# Reading a minibinder interface, mutation by mutation

The target is a SpoVT-AbrB domain-containing protein.

Target sequence: MSGDKKKKTKRTVKGQLVLKTFARTTKSESLGVYLQTAEESFLIRPAAGNPFMDNPLAALAGKFIEATGRKSDYVFFADSWKEIPEDEAR

Starting binder sequence: SSPDEYVDEIVAKLKMGDEDEADKYVEMVLKYGSFKTIRMLKRRLRRTIRRLKKKNPEMRRILRRVRRRLRRYLRENGEGDEEEEEEEEEED

Structure prediction before any mutation:
């Protein structure tokens, strides 16, 4: 049995890291780390590591990055990333 | 962060379709997750599997395998729900 060809495809994305609140409930404000690209905005976090750990990409909020990874359910799981100049992200 | 936020991200990671990565990720979930989070994840996976139906048979297989591991873990630790477990066993 070979691997399923419907695995998410590895992509490279560019954009600005921003912290956004998203709260479906009135009580909880959760800070998510989003990558804002030219076409869309999605949650982003490292692909590796403990899922219950704080997202280390939050420290890069405001910066522009290029990241490589795979997206699933509006979450981009980055295998790698690097800071880039703003003019390269646009 | 609430348990619902962790569960949504965990499900998203499991849906990437790589069985070996899913198995490794489940090990971390079982190591660090609370029983409450693990039960919520198990329930969310049941709904996710039903929504996938026949469109993604390999994904459904992977998620069923994960759900069985979560169910077994909860059972072994005295955290099983007999009524819910009976329904899930029939689906397996």
């Amino acid at each position: 049995m070979s691997g399923d060809k419907k695995k998410k495809t590895k992509r490279t994305v560019k954009g600005q890291l921003v912290l956004k609140t998203f709260a479906r409930t009135t009580k909880s404000e959760s800070l998510g780390v989003y990558l804002q690209t030219a076409e869309e905005s999605f949650l982003i976090r490292p692909a590796a590591g403990n899922p219950f750990m704080d997202n280390p990409l939050a420290a890069l909020a405001g910066k522009f990055i290029e990241a490589t990874g795979r997206k699933s359910d509006y979450v981009f799981f980055a295998d790698s990333w690097k800071e880039i100049p703003e003019d390269e992200a646009r | 962060s609430s348990p619902d936020e962790y569960v949504d991200e965990i499900v998203a990671k499991l849906k990437m379709g790589d069985e070996d990565e899913a198995d490794k990720y489940v090990e971390m979930v079982l190591k660090y997750g609370s029983f409450k989070t693990i039960r919520m994840l198990k329930r969310r996976l049941r709904r996710t599997i039903r929504r996938l139906k026949k469109k993604n048979p390999e994904m459904r297989r992977i998620l069923r395998r994960v759900r069985r591991r979560l169910r077994r873990y909860l059972r072994e630790n005295g955290e099983g729900d007999e009524e819910e477990e009976e329904e899930e066993e029939e689906e397996d």

All structures and binding outcomes here are computed predictions, with no experimental measurements behind them.

## The end of the first helix

Trial 1 makes two mutations in the starting binder: methionine 16 to serine and glycine 17 to aspartate. Met16, in the first helix, rests against the target's Lys8, Arg70 and Phe77, while Gly17, in the following loop, has no regular partner. The pair is expected to hurt, so the start remains the best design so far. Ser16 makes no lasting contact, Asp17 meets target Lys5, and binder Glu21 loses its salt bridge to target Arg70. Giving up methionine's nonpolar surface is a plausible cost, but the two effects cannot be separated.

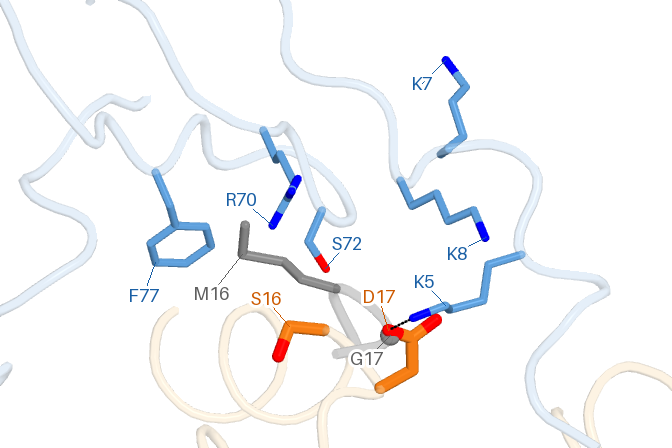
Methionine 16 to serine and glycine 17 to aspartate, with old side chains in gray, new ones in orange, and target residues including Lys5, Arg70 and Phe77 in blue. These views use one predicted model apiece and draw its polar contacts as dashes; only those that persist from model to model count as bonds in the text.

Trial 2 changes alanine 12 to glycine, one helical turn earlier. Ala12 nestles among target Ser72, Asp73, Val75 and Phe77, with a backbone hydrogen bond to Ser72. The mutation is expected to hurt badly, and the binder can no longer be placed reliably on the target. Alanine's methyl group probably fills a small hollow, and glycine's flexibility may also loosen the helix.

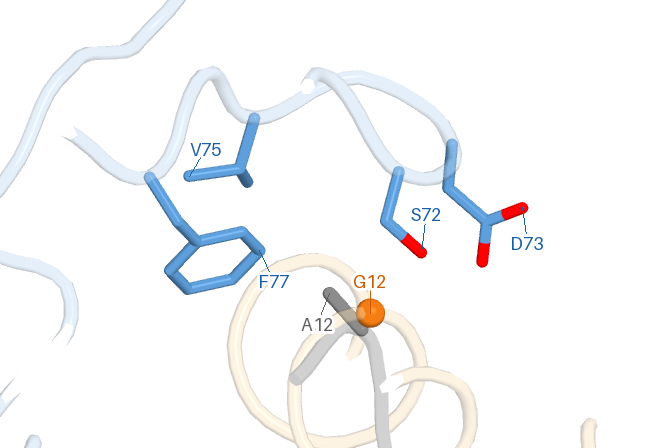
Alanine 12 to glycine, beside target Ser72, Asp73, Val75 and Phe77.

## The fourth helix and the loop after the second

In trial 3 the mutation is glutamate 58 to aspartate, at a fourth-helix position with no consistent target contact. Predicted binding is essentially unchanged, and Glu58 stays. Asp58 does reach target Lys6, but shortening a peripheral side chain while keeping its charge seems to matter little.

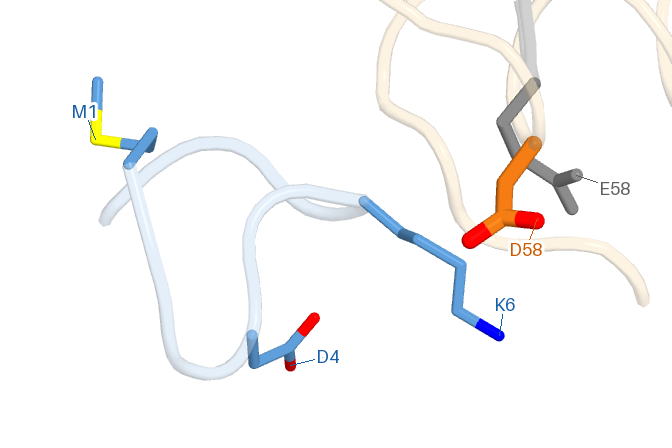
Glutamate 58 to aspartate, with target Met1, Asp4 and Lys6.

Trial 4 turns glycine 33 to leucine in the loop after the second helix, where Gly33 only grazes target Phe52. This is expected to hurt severely. No dependable bound arrangement emerges, so there are no new contacts to inspect. The loop may need a backbone shape that glycine adopts easily, or it may lack room for a bulky side chain.

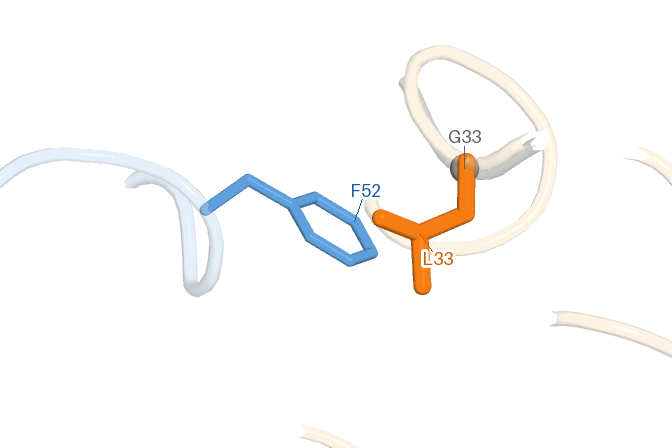
Glycine 33 to leucine near target Phe52, with the variant laid onto the earlier design's pose.

## Facing the target's Phe77

Trial 5 changes lysine 13 to alanine in the first helix. Lys13 lies against target Phe77 and donates a hydrogen bond to the backbone of target Ala47. The mutation is expected neither to help nor to hurt, and it is not kept. Ala13 still touches Phe77 without making the hydrogen bond, which suggests that lysine's charged tip brings little net benefit.

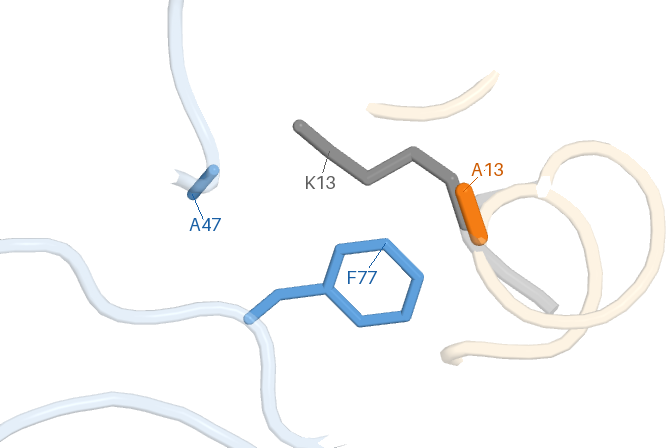
Lysine 13 to alanine, beside target Ala47 and Phe77.

Trial 6 takes methionine 16 to tyrosine, replacing the side chain that meets target Lys8, Arg70 and Phe77. The exchange is expected to hurt. Tyr16 stays against Arg70 and Phe77 and forms hydrogen bonds to target Arg70 and Asp79. Nearby, binder Lys13 settles against target Ala47, but binder Ala12 parts from target Val75. The rigid ring may disturb the helix's fit by more than its hydrogen bonds can repay.

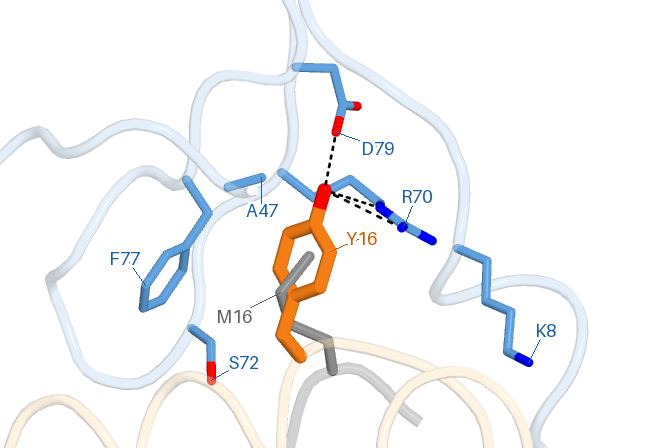
Methionine 16 to tyrosine, among target residues including Arg70, Phe77 and Asp79.

Trial 7 combines alanine 12 to histidine with methionine 16 to tryptophan. Both original residues touch target Phe77, with Ala12 also against target Ser72, Asp73 and Val75, and Met16 against target Lys8 and Arg70. Together the mutations are expected to hurt greatly, leaving the binder's placement uncertain. Crowding from rings on neighboring helical turns is a likely cause, although neither mutation can be blamed individually.

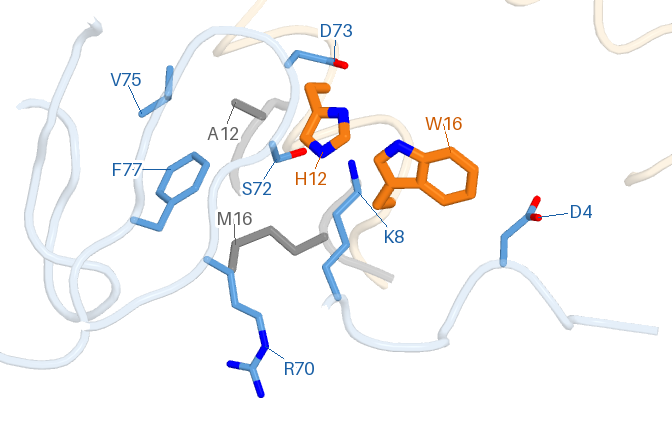
Alanine 12 to histidine and methionine 16 to tryptophan, with target residues including Arg70, Ser72, Val75 and Phe77.

## Along the fourth helix

Trial 8 changes arginine 61 to proline, at a site with no sustained contact with the target. The mutation is expected to hurt. Pro61 finds no partner either, yet the salt bridge from binder Glu21 to target Arg70 disappears and binder Met16 gains contact with target Ser72. Proline lacks the backbone amide hydrogen that helices use, so a distortion of the fold may be reaching the interface from a distance.

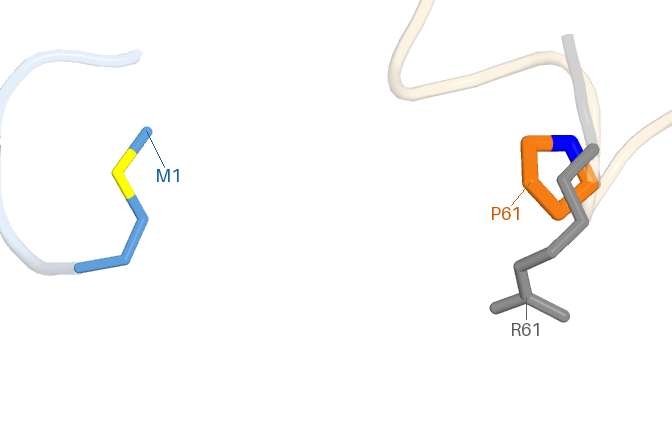
Arginine 61 to proline, shown with target Met1.

Trial 9 reverses a charge, glutamate 58 to lysine, where the original side chain stays largely clear of the target. No appreciable effect is expected, and the start is still the best design so far. Lys58 merely brushes target Asp4 and Lys5. Taken with the aspartate result, this suggests that the position is too peripheral for its length or charge to count for much.

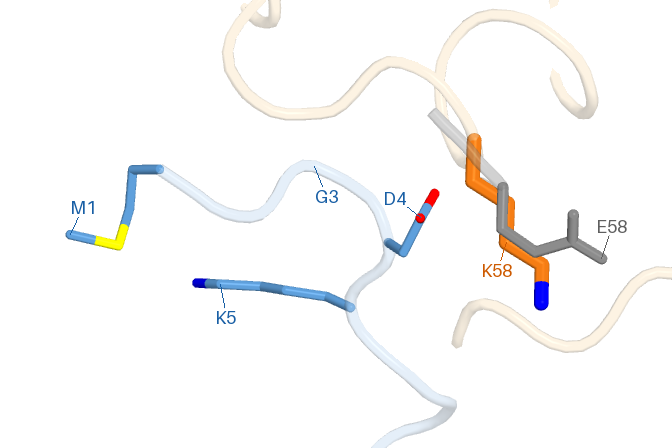
Glutamate 58 to lysine, with target Met1, Gly3, Asp4 and Lys5.

## The first helix against the target's strands

Trial 10 pairs lysine 13 to aspartate with glycine 17 to serine. Lys13 contacts the target's Phe77 and Ala47 backbone, whereas Gly17 has no settled partner. This combination is expected to hurt a great deal, and it yields no trustworthy model of the complex. A short, negative side chain may be poorly suited to the surface beside Phe77, or the loop may need its glycine. The trial cannot distinguish these explanations.

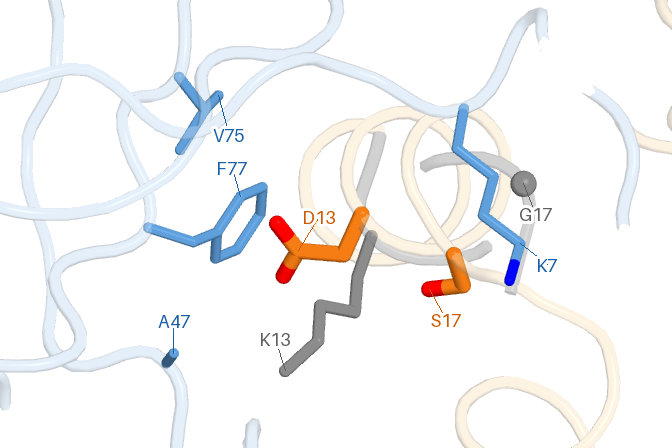
Lysine 13 to aspartate and glycine 17 to serine, laid onto the earlier design's pose beside target Lys7, Ala47, Val75 and Phe77.

Trial 11 changes methionine 16 to leucine, again at the contact with target Lys8, Arg70 and Phe77. The mutation is expected to help, and this variant becomes the best design so far. Leu16 fits against target Arg70, Ser72 and Phe77. Leucine is more hydrophobic than serine, more compact than tyrosine or tryptophan, and less flexible than methionine, so it probably fills the site without crowding it.

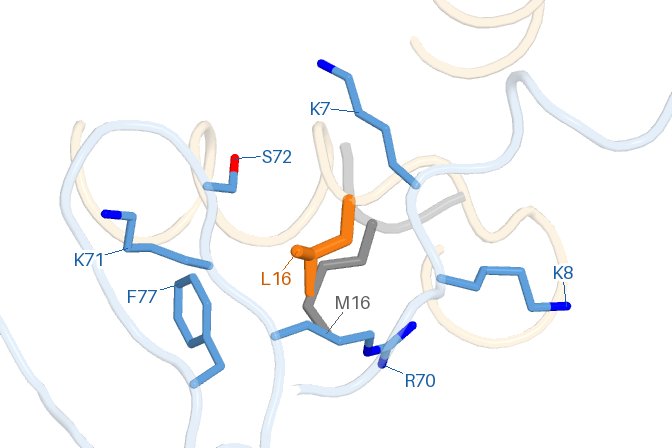
Methionine 16 to leucine, among target residues including Arg70, Ser72 and Phe77.

With Leu16 in place, trial 12 takes glutamate 9 to histidine. Glu9, also in the first helix, forms a salt bridge with target Arg45. Modelled binding stays about level, so Glu9 is retained. His9 leans against Arg45, and contact between the ring and the arginine may make up for the lost charge pair.

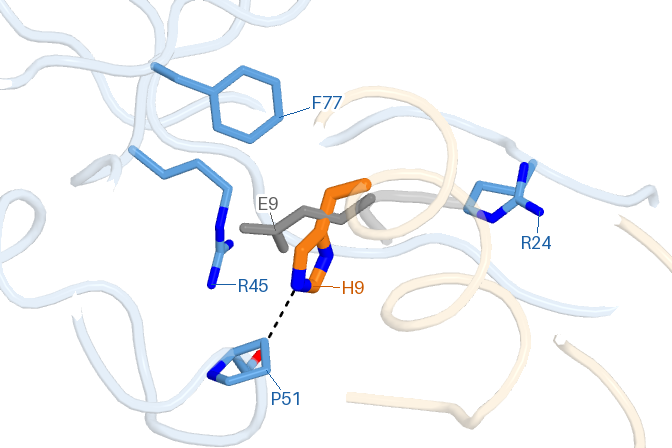
Glutamate 9 to histidine, with target Arg24, Arg45, Pro51 and Phe77.

## The target loop carrying Pro51 and Phe52

Trial 13 changes tyrosine 32 to glutamine in the second helix, where Tyr32 lies against target Asn50 and Phe52. This is expected to help, and Gln32 joins Leu16 in the best design so far. Glutamine keeps the Phe52 contact and forms a hydrogen bond to Asn50. Binder Ile10 also gains contact with target Pro51, and binder Val29 with Phe52. The slimmer side chain may let the target loop settle closer while giving Asn50 a polar partner.

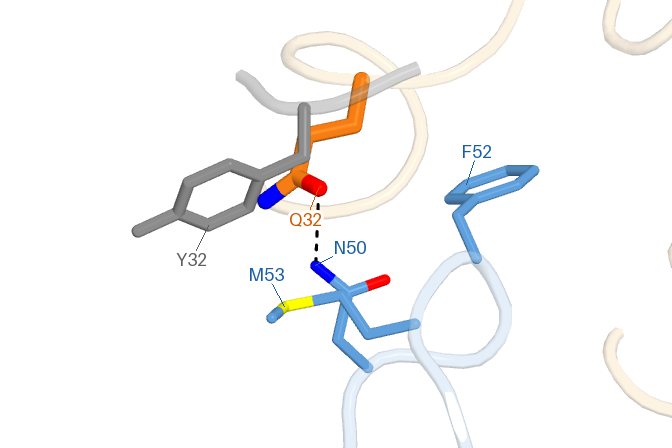
Tyrosine 32 to glutamine, beside target Asn50, Phe52 and Met53.

Trial 14 makes the mutation tyrosine 6 to lysine in the first helix. In the best design so far, Tyr6 touches target Pro51 and Phe52. The expected effect is neutral, and the variant is set aside. Lys6 forms a hydrogen bond to the Pro51 backbone but brings its positive charge near target Arg45. Binder Glu9 loses its close packing with target Arg45 and Phe77, as does binder Ile10 with Phe52. The gain and the losses may roughly cancel.

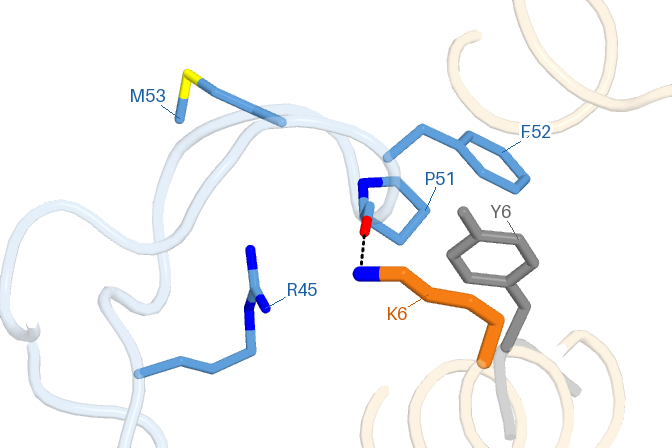
Tyrosine 6 to lysine, with target Arg45, Pro51, Phe52 and Met53.

Trial 15 applies tyrosine 6 to lysine together with lysine 13 to tyrosine. Beforehand, Tyr6 meets target Pro51 and Phe52, and Lys13 meets target Phe77 and the Ala47 backbone. The pair is expected to help, and both mutations are carried forward.

Lys6 again bonds to the Pro51 backbone near target Arg45 and now touches Phe52, while Tyr13 lies across Ala47 and Phe77. Some packing is lost, between binder Glu9 and target Arg45 and Phe77, and between binder Met28 and target Asn50. Because Lys6 alone is neutral, the comparison points to Tyr13, whose ring probably covers this nonpolar patch well. Whether it needs Lys6 to do so is untested.

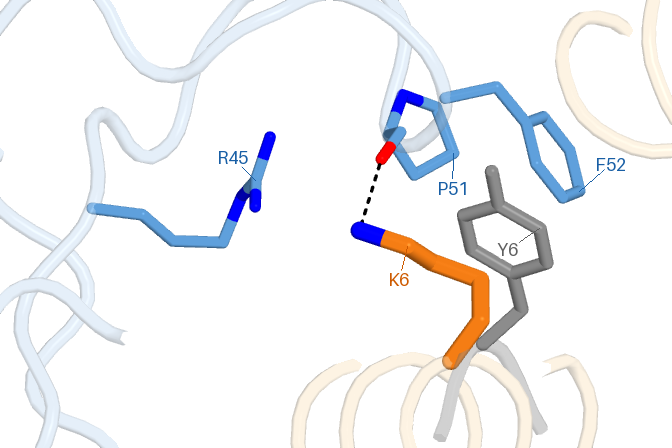
Tyrosine 6 to lysine, one of the paired mutations, with target Arg45, Pro51 and Phe52.

## The first helix and the binder's loops

Trial 16 changes aspartate 18 to glutamine in the loop after the first helix. In the best design so far, Asp18 forms a salt bridge with target Lys7. The mutation is expected to hurt substantially. Gln18 instead bonds to the backbone of target Lys5, and binder Glu5 loses its hydrogen bond to target Ser30. A negative charge probably suits this lysine-rich stretch of the target better than a neutral amide does.

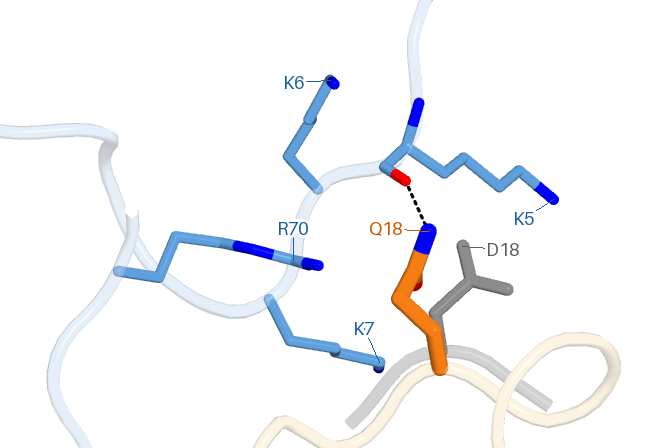
Aspartate 18 to glutamine, with target Lys5, Lys6, Lys7 and Arg70.

Trial 17 takes tyrosine 13 to arginine, replacing the ring that lies on target Ala47 and Phe77. It is expected to hurt by a wide margin. Arg13 keeps the Phe77 contact and forms hydrogen bonds to the backbone of target Pro46 and Ala47, while binder Glu9 gains packing against target Arg45, Pro51 and Phe77. However, binder Ala12 and Met28 lose touch with target Val75 and Gly49 respectively, and binder Glu21 loses its salt bridge to target Arg70. The new bonds may come at the price of the binder's overall fit.

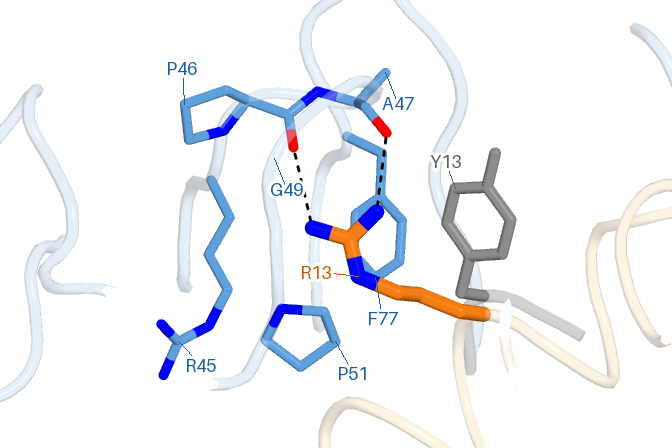
Tyrosine 13 to arginine, among target residues including Pro46, Ala47 and Phe77.

In trial 18 the mutation is tyrosine 13 to glutamine, at the same contact with target Ala47 and Phe77. This too is expected to hurt badly. Gln13 touches Phe77 and bonds to the backbone of target Ala48, and binder Met28 regains contact with target Asn50. Lysine, arginine and glutamine all find backbone partners here, yet none seems to match the packing surface of an aromatic ring.

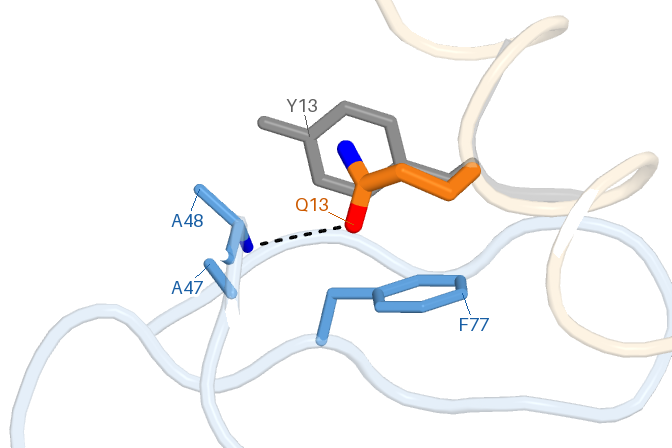
Tyrosine 13 to glutamine, beside target Ala47, Ala48 and Phe77.

Trial 19 changes glycine 33 to isoleucine, at the loop position that skims target Phe52. The mutation is expected to hurt, so Gly33 stays. Ile33 presses against Phe52, but binder Thr37 loses its own contact with that ring, and the salt bridge from binder Glu21 to target Arg70 breaks. A new backbone hydrogen bond between binder Leu16 and target Lys8, and contact between binder Met28 and target Asn50, do not compensate. As with leucine, added bulk or reduced backbone freedom probably disturbs the loop.

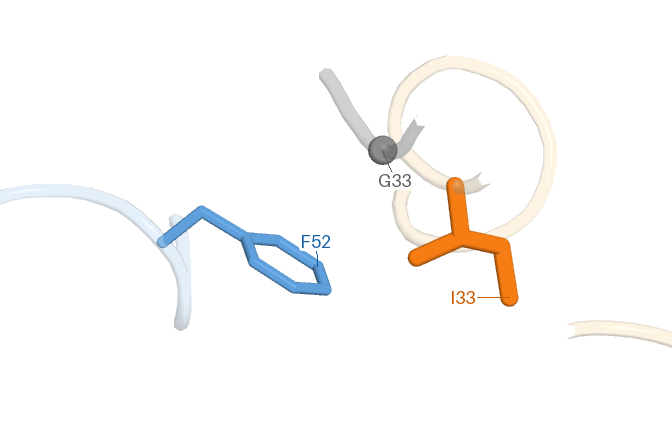
Glycine 33 to isoleucine, next to target Phe52.

## The whole interface

The best design overall comes from trial 15 and carries tyrosine 6 to lysine, lysine 13 to tyrosine, methionine 16 to leucine and tyrosine 32 to glutamine. It is predicted to bind far better than the start, and its interface is modelled with confidence.

Final binder sequence: SSPDEKVDEIVAYLKLGDEDEADKYVEMVLKQGSFKTIRMLKRRLRRTIRRLKKKNPEMRRILRRVRRRLRRYLRENGEGDEEEEEEEEEED

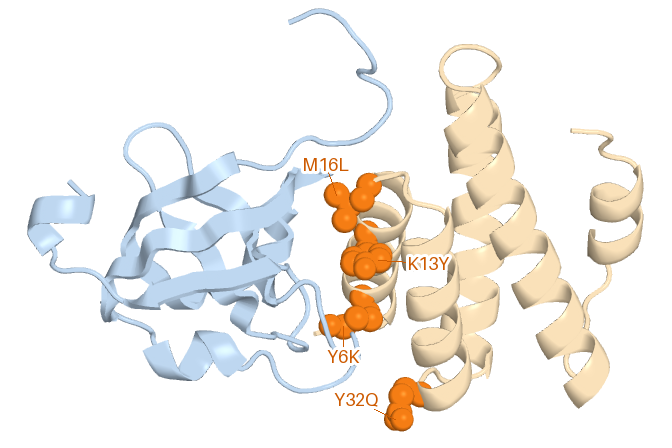
The final complex, with the target in pale blue, the binder in pale orange, and side chains that differ from the start as orange spheres.

The predictions favor a binder that fits closely around two target phenylalanines. At Phe77, the binder's first helix does best with a small alanine at position 12, an aromatic tyrosine at 13 and a compact, hydrophobic leucine at 16. At the target loop bearing Pro51 and Phe52, binder Ile10, Tyr25, Met28, Val29 and Thr37 supply the packing, with glutamine preferred to tyrosine at 32 and glycine favored at 33.

Around these patches, the favored design matches charges: binder Glu5, Glu9, Lys15, Asp18 and Glu21 pair with target Arg24, Arg45, Asp73, Lys7 and Arg70 respectively. Asp18 appears especially valuable, and the Glu21 bridge is missing in several poorer variants, although Glu21 itself is never mutated. There is more latitude at binder position 6, which accepts tyrosine or lysine, at 9, which accepts histidine, and at 58, which accepts either charge.

The predictions argue against glycine at binder position 12, flexible polar replacements for Tyr13, large rings at 16, removing the charge at 18, bulky side chains at 33 and proline within the fourth helix. On this target, an added hydrogen bond appears worthwhile only when the surrounding packing is preserved.